Side-chain swaps in a nanobody against a DUF6166 protein

The target is a DUF6166 domain-containing protein from the Bacillus cereus group.

Target sequence: MIAVKLSRTKDGDAVVEGVEHKMKYHSPSGFEFGYGGSGPADLAYNILLKYVKNMDIISTKYQQFKWDVIAAIPETGGVITVETIRDWVKVNIPEVDVDTLTWG

Starting nanobody, numbered sequentially along the chain: QVQLQESGGGLVQAGGSLRLSCAASGHNILEFIMGWFRQAPGKEREFVGAIHLLIGRTSYADSVKDRFTISRDNAKNTVYLEMNNLKPEDTAVYYCAARRLGGPPSLSGFPPDYWGQGTQVTVSS

Backbone model:
């Protein structure tokens, strides 16, 4: 199941579908992906916010999610599946029971 | 510390196929980039291929591209190397290797932090 779809316009601008820009902590130009930076950090935060919802936990974990998932997507585009997010949370946030979260 | 145990090596005729397994213990394979290196007698250890376990991206050495495939079974905490159309020059000790995620995710040569003990593959002519 696709959670986030990532692509680029002809001019190279990131297009990110499936997650809202609720929190803009790092990047005035919005979301980015495929590397480690401010746009990727905001994307990581907002993906975790959608599924985990506990901001104290997210604040300690989103930079790791950036490196493990966001930076690993090809700069040309890709998808992040719900299964990838769930698996990452299960391994890296063991204090959260992934079966109690909403993944749909 | 992750511990890596290879299996499935052996003797095979040229043109044949073999599947190597790398069972990980102590950590979930989703924490890593994992892959394979090989070392023939008198030669340096060389990169064969790698997989990013969370996102599924793969990279292969040119010498094995289109003949070898890396796959995984997350439930068994195991990574595989499927080797097809084997040639005598594929004869080597094959090593499973891993690098913990947490930094820039390069697959090219990946450099590993952890190594298995190796399994011998011998391809007869």
């Amino acid at each position: 199941m696709i959670a986030v779809k990532l692509s680029r316009t002809k001019d190279g601008d990131a297009v990110v579908e499936g997650v809202e820009h609720k929190m803009k902590y790092h990047s005035p130009s919005g979301f980015e992906f495929g590397y480690g930076g401010s746009g990727p950090a905001d994307l990581a935060y907002n993906i975790l916010l959608k599924y985990v919802k506990n901001m104290d936990i997210i604040s300690t974990k989103y930079q790791q999610f950036k490196w493990d998932v966001i930076a690993a997507i090809p700069e040309t585009g890709g998808v992040i599946t719900v299964e990838t997010i769930r698996d990452w949370v299960k391994v890296n946030i063991p204090e959260v029971d992934v079966d109690t979260l909403t993944w749909g | 510390q992750v511990q890596l145990q290879e299996s499935g090596g052996g003797l095979v005729q040229a043109g044949g196929s073999l599947r190597l397994s790398c069972a990980a213990s102590g950590h979930n394979i989703l924490e890593f980039i994992m892959g394979w290196f090989r070392q023939a007698p008198g030669k340096e250890r060389e990169f064969v291929g790698a997989i990013h376990l969370l996102i599924g991206r793969t990279s292969y050495a040119d010498s094995v591209k289109d003949r070898f495939t890396i796959s995984r079974d997350n439930a068994k905490n195991t990574v595989y190397l499927e080797m097809n159309n084997l040639k005598p020059e594929d004869t080597a000790v094959y090593y499973c290797a891993a690098r913990r995620l947490g930094g820039p995710p390069s697959l090219s040569g990946f450099p590993p932090d952890y190594w298995g003990q190796g399994t011998q593959v011998t391809v007869s002519s």

Every structure and every verdict on binding here is computed rather than measured.

Q: Trial 1 makes H52N and L54K in the binder's CDR2 loop, with P104L and P105M in CDR3. How does it compare with the starting design, our baseline?

A: It is a far poorer predicted binder. In the baseline, His52 hydrogen-bonds to the backbone of target Asp68, Leu54 rests on target Trp88, and the prolines cover target Trp67, Ala71 and Ala72. The variant cannot be placed reliably. Putting charged lysine against an aromatic ring may be costly, but any of the swaps could contribute.

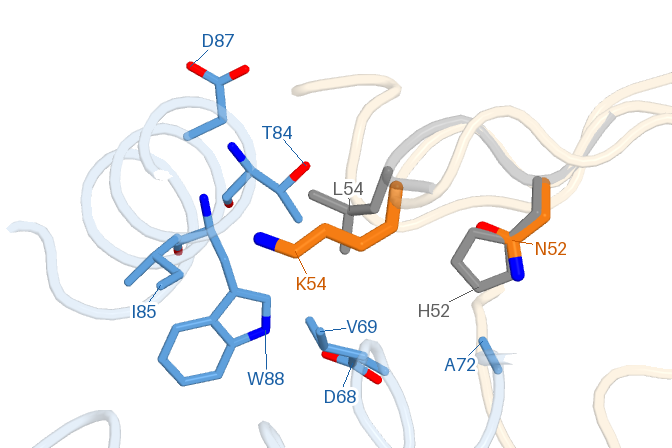
L54K and H52N overlaid on the baseline pose near target Asp68, Ala72 and Trp88, with old side chains gray, new ones orange and target residues blue. Dashes in these pictures mark polar contacts in a single prediction; the description keeps to bonds found in a majority of the models.

Q: What happens when trial 2 shortens two side chains, with I33V in CDR1 and L53V in CDR2?

A: The pair is predicted to be beneficial and enters the baseline. Neither position keeps contact with the target, before or after, and binder Leu54 loses its backbone hydrogen bond to target Thr84. The contacts do not explain the gain, though smaller side chains might let the loops settle differently.

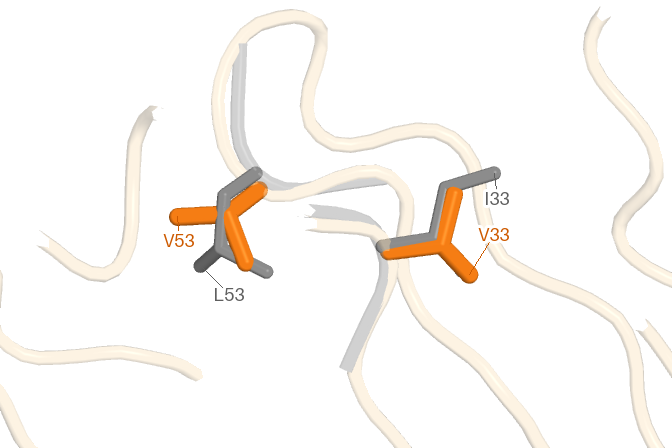
I33V and L53V, with no target residue near enough to draw.

Q: Trial 3 pairs E31K in CDR1 with F110L in CDR3. Which way does it go?

A: It is expected to reduce affinity, so the baseline stays. Binder residue 31 lies against target Val91 as either glutamate or lysine, while residue 110 makes no lasting contact in either form. The charge reversal or a shift within CDR3 could matter, but the contacts reveal no cause.

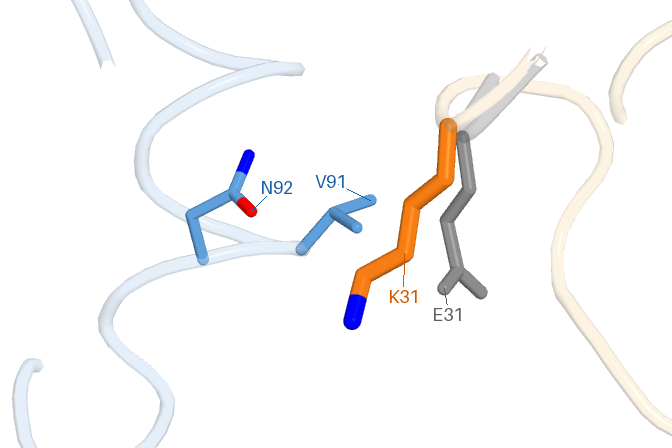
E31K beside target Val91 and Asn92.

Q: How about N28T in CDR1 and G109N in CDR3, in trial 4?

A: This is a better predicted binder, and both swaps carry forward. Binder Asn28 only grazes target Val91, whereas Thr28 sits against it, plausibly because threonine's methyl group suits a nonpolar neighbor. The backbone hydrogen bond from binder Leu54 to target Thr84 also returns. Binder residue 109 stays off the interface, though it may help indirectly.

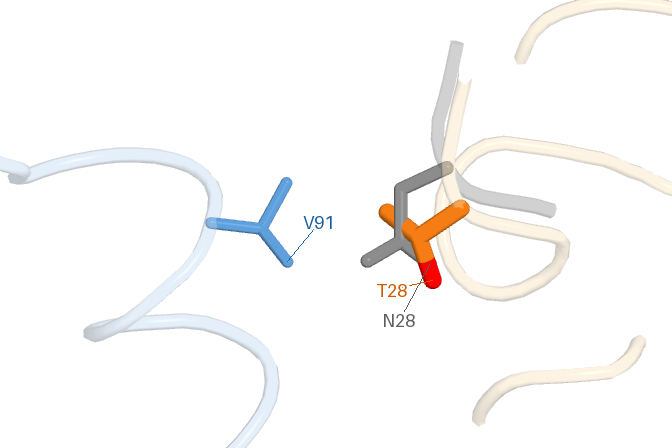
N28T beside target Val91.

Q: Trial 5 combines I55T in CDR2 with L101Y, G103S and P104E in CDR3. What would you expect?

A: The set is predicted to be strongly deleterious. The baseline's Ile55, Leu101 and Pro104 lean on target Ala72, Asp68 and Trp67 respectively, and its Gly103 skims that tryptophan. No dependable complex emerges for the variant. Every swap adds polarity, which may spoil the packing, and the new glutamate could repel target Asp68.

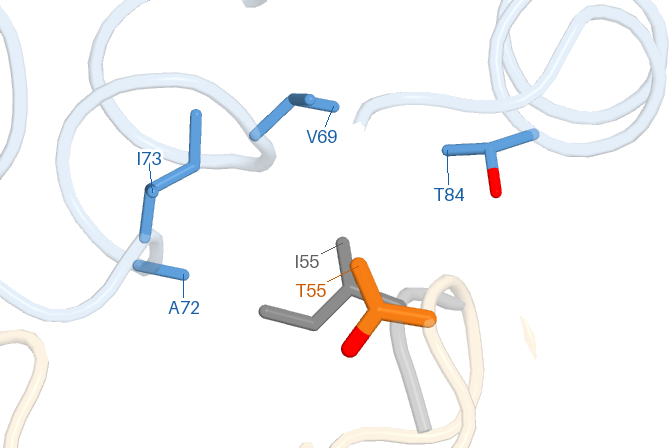
I55T among target Val69, Ala72, Ile73 and Thr84.

Q: Trial 6 exchanges rings, with H52Y in CDR2 and P104H in CDR3. What follows?

A: Affinity is expected to fall sharply. Binder Tyr52 keeps histidine's hydrogen bond to the target Asp68 backbone and its contact with target Ala72. However, binder His104 only brushes target Trp67, where proline sat snugly, and binder Gly102 loses its backbone hydrogen bond to target Asp68. This suggests a loosened CDR3, which either swap might cause.

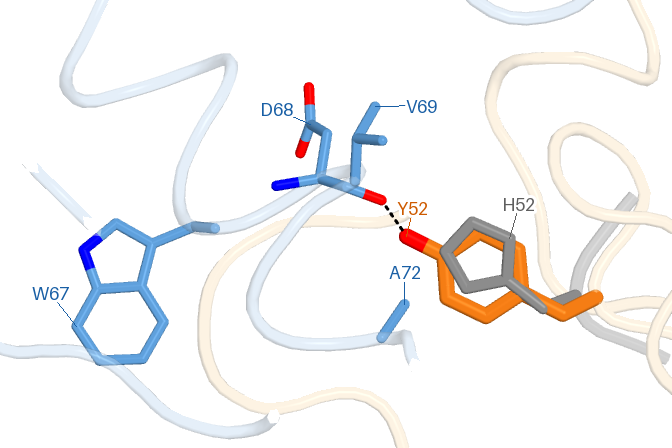
H52Y near target Trp67, Asp68, Val69 and Ala72.

Q: What do two aromatic swaps, T28W in CDR1 and I55F in CDR2, do in trial 7?

A: They make a much poorer predicted binder. Binder Thr28 and Ile55 fit against two small target side chains, Val91 and Ala72. The large rings may lack room there, although the variant's position is too uncertain to show a clash.

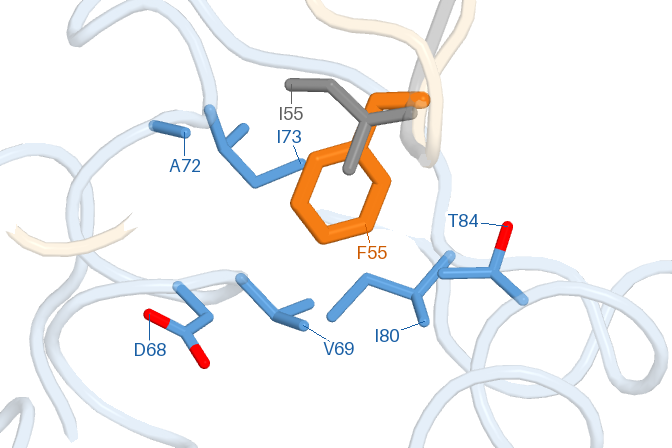
I55F overlaid on the baseline pose near target Val69, Ala72 and Ile73.

Q: Trial 8 makes E31K in CDR1 with P105V, F110L and P111I in CDR3. How does it fare?

A: It is expected to enhance affinity and becomes the baseline. Binder Lys31 keeps the contact with target Val91, binder Val105 gives up proline's contacts with target Ala71 and Ala72, and binder residues 110 and 111 remain outside the interface. Nothing in these contacts explains the gain. E31K and F110L lose ground in trial 3, so context appears to matter: removing two prolines may reshape CDR3, and the swaps from trial 4 are now present too.

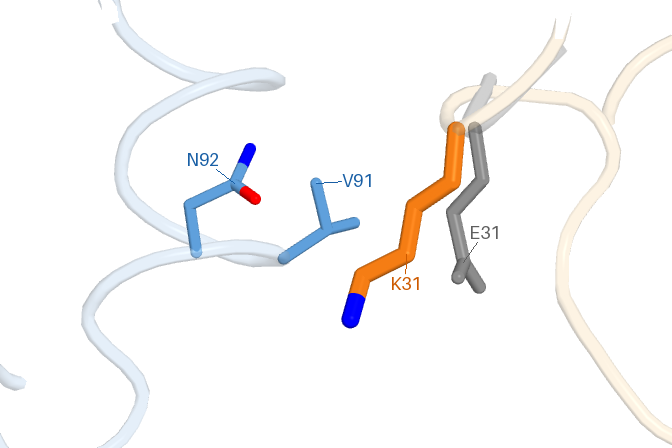
E31K with target Val91 and Asn92.

Q: Within CDR2, trial 9 makes L54Y and R57W. What is the result?

A: The prediction is strongly deleterious. Binder Tyr54 retains leucine's contacts with target Thr84, Asp87 and Trp88, adding target Val69 and a backbone hydrogen bond to Thr84 that the current baseline lacks. Binder Trp57 still meets target Pro74 but loses arginine's hydrogen bond to the target Ala72 backbone. That loss may outweigh the added contacts.

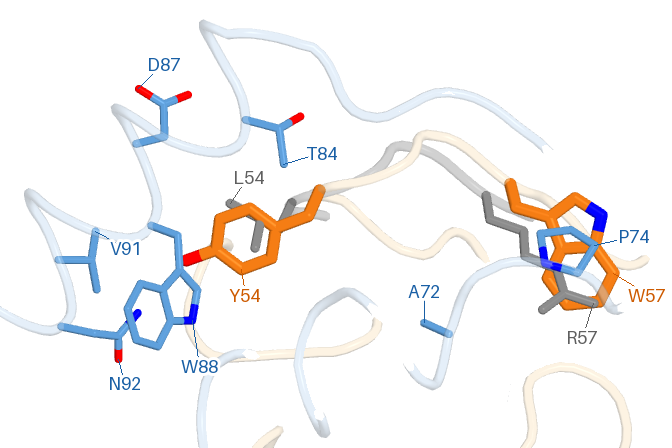
L54Y and R57W near target Ala72, Pro74, Thr84 and Trp88.

Q: Trial 10 spans all three loops with K31I, L54V, R57G and G103R. Where does it land?

A: It is a far poorer predicted binder, with no trustworthy placement. Valine may fall short of target Thr84, Asp87 and Trp88, which binder Leu54 reaches. Glycine has no side chain to replace binder Arg57 at target Ala72 and Pro74. The other swaps, beside target Val91 and Trp67, could add to the cost.

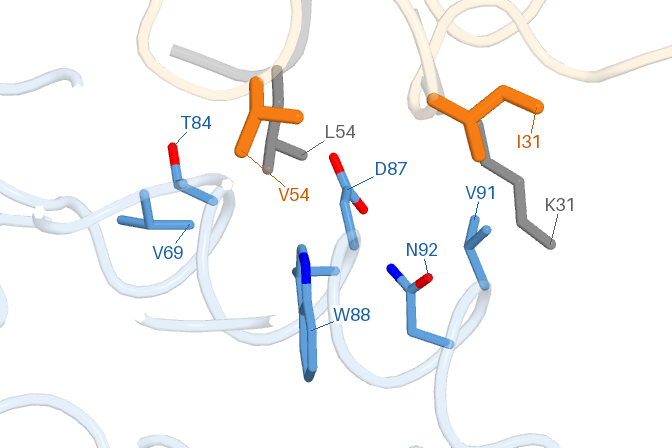
L54V and K31I near target Thr84, Asp87, Trp88 and Val91.

Q: And trial 11, with T28M in CDR1, R57Y in CDR2, and G102N and P104A in CDR3?

A: These are expected to reduce affinity greatly. Binder Met28 and Asn102 preserve the contacts with target Val91 and Asp68. Binder Tyr57 stays on target Pro74 without arginine's hydrogen bond, and binder Ala104 lets go of target Trp67. Binder Gly103 gains a backbone-to-backbone hydrogen bond with that tryptophan, and binder Val105 reaches target Ala72, but these apparently cannot compensate.

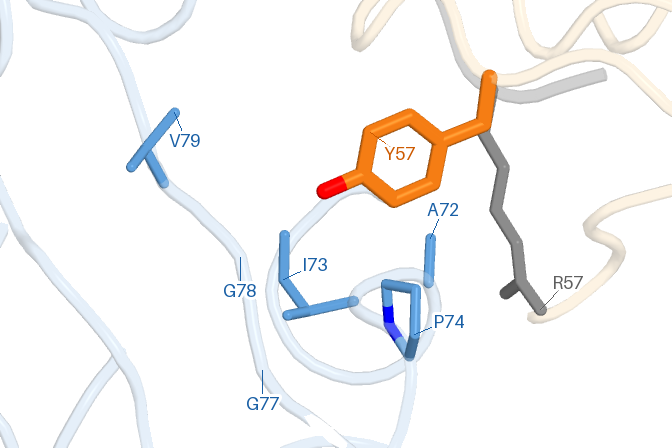
R57Y near target Ala72, Ile73 and Pro74.

Q: Trial 12 introduces I55M in CDR2 and G103F in CDR3. Better or poorer?

A: The predicted binding is poorer. Binder residue 55 shifts its contact from target Ala72 to Val69, while binder Phe103, for all its size, only skims target Trp67, as glycine does. Flexible methionine may fit less well than branched isoleucine, or CDR3 may need glycine's backbone freedom.

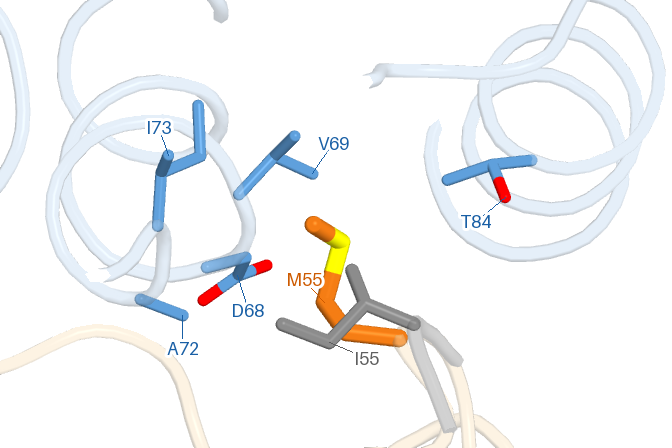
I55M among target Asp68, Val69, Ala72 and Ile73.

Q: What comes of H52D in CDR2 and G102V in CDR3, in trial 13?

A: A large drop in affinity is expected. Binder His52 and Gly102 both hydrogen-bond to target Asp68, and with them replaced, no convincing binding arrangement is found. The new aspartate would bring like charges together, and valine may distort the backbone that makes the other bond.

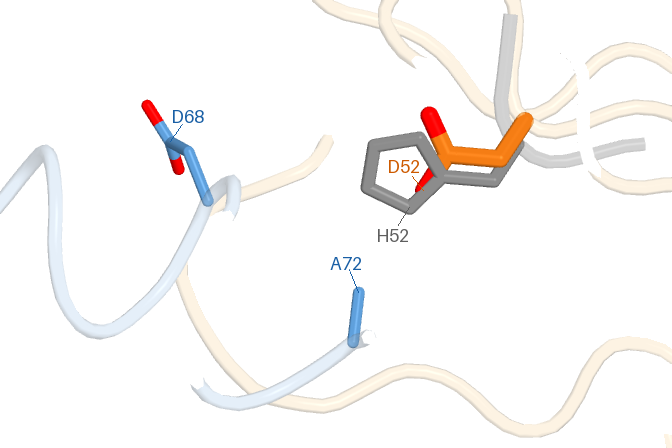
H52D beside target Asp68 and Ala72.

Q: Trial 14 stays within CDR3, making L101S and G103R. What is your guess?

A: The pair is predicted to be highly deleterious. Binder Leu101 lies against target Asp68, and binder Gly103 lightly touches target Trp67. Serine offers less packing surface, and arginine may crowd the loop despite the acidic residue nearby. The variant's own contacts are too uncertain to read.

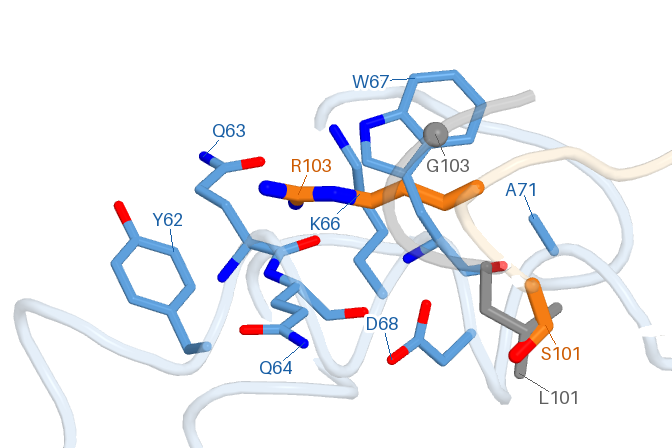
L101S and G103R overlaid on the baseline pose near target Lys66, Trp67 and Asp68.

Q: How do R57N in CDR2 and L101V in CDR3 perform in trial 15?

A: They give a much poorer predicted binder. Binder Val101 still meets target Asp68, and binder Ile55 gains contacts with target Val69 and Ile73. But binder Asn57 hardly reaches target Ala72 and Pro74, and arginine's hydrogen bond is gone. Asparagine can donate such a bond, yet seems too short to deliver it here.

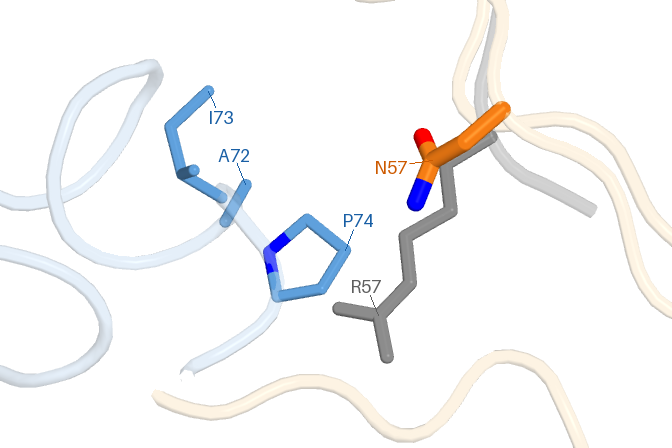
R57N beside target Ala72, Ile73 and Pro74.

Q: Trial 16 spreads K31R, I55Y, R57N and P104S across the loops. What happens?

A: The combination is expected to reduce affinity steeply. The old residues engage target Val91, Ala72, Pro74 and Trp67, while the new ones cannot be located with confidence. K31R conserves charge, so the likelier causes are bulk at binder position 55, lost reach at 57 and the missing proline ring at 104.

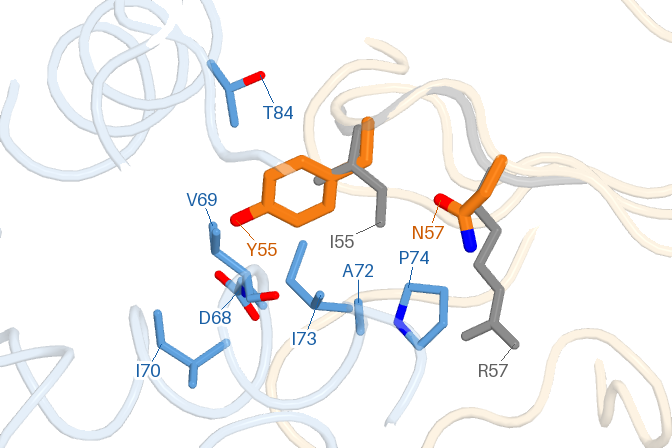
I55Y and R57N overlaid on the baseline pose near target Val69, Ala72 and Pro74.

Q: What about K31F in CDR1, I55T in CDR2, and L101I and G103S in CDR3, in trial 17?

A: They are predicted to be severely deleterious, leaving no well-defined complex. The baseline residues meet target Val91, Ala72, Asp68 and, faintly, Trp67. I55T and G103S also appear in trial 5, which suggests a need for nonpolar bulk at binder position 55 or flexibility at 103, though neither is tested alone.

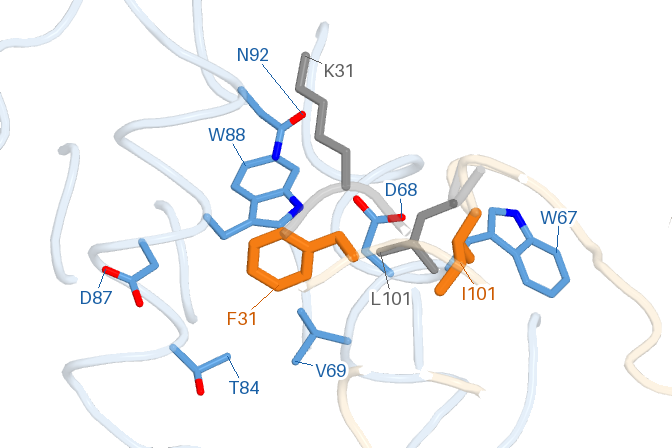
K31F and L101I near target Trp67, Asp68, Trp88 and Asn92.

Q: Trial 18 makes T28F in CDR1, H52M and I55F in CDR2, and L101R in CDR3. How does it compare?

A: It is a far poorer predicted binder, and where it sits is unresolved. Methionine cannot reproduce the hydrogen bond from binder His52 to target Asp68, and the rings may crowd target Val91 and Ala72, as suspected in trial 7. Any attraction between binder Arg101 and target Asp68 seems insufficient.

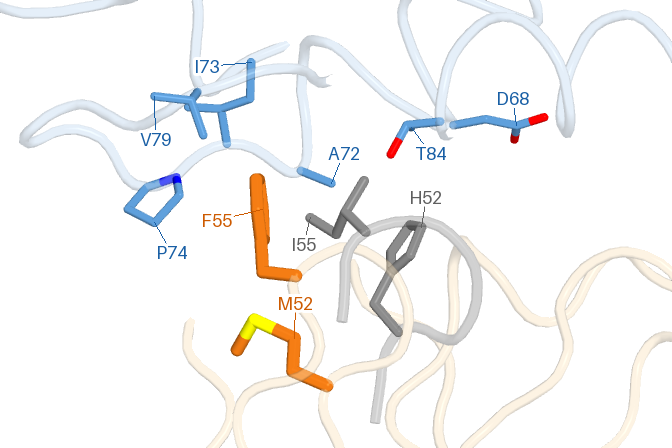
I55F and H52M near target Asp68, Ala72 and Pro74.

The best design overall comes from trial 8. It carries N28T, E31K, I33V, L53V, P105V, G109N, F110L and P111I, and is a far better predicted binder than the start, with a confidently modelled interface.

Final sequence: QVQLQESGGGLVQAGGSLRLSCAASGHTILKFVMGWFRQAPGKEREFVGAIHVLIGRTSYADSVKDRFTISRDNAKNTVYLEMNNLKPEDTAVYYCAARRLGGPVSLSNLIPDYWGQGTQVTVSS

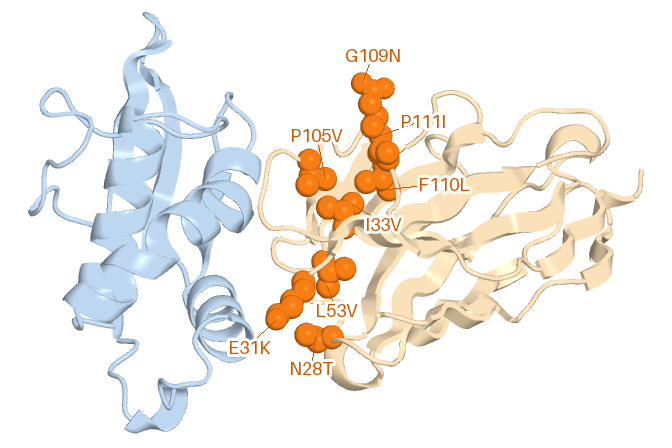
The final complex, with the target pale blue, the binder pale orange and side chains that differ from the start as orange spheres.

The predictions favor a binder that covers two helical stretches of this target with mostly nonpolar contacts, secured by hydrogen bonds involving backbone atoms. In CDR2, they favor His52 bonding to target Asp68, a long Arg57 reaching target Ala72 and Pro74, branched Ile55 on target Ala72, and Leu54 against target Thr84, Asp87 and Trp88. In CDR3, they favor Leu101 and Gly102 at target Asp68, followed by flexible Gly103 and the ring of Pro104 on target Trp67. In CDR1, compact Thr28, Leu30 and Lys31 gather around target Val91.

The predictions disfavor designs that replace binder His52, Arg57 or Pro104, put aromatic or polar residues at 55, or add side chains at 102 and 103, even when new contacts appear. Because swaps always come in groups, these preferences are inferences. Every predicted gain leaves that central set intact and changes residues at the rim of the interface or outside it.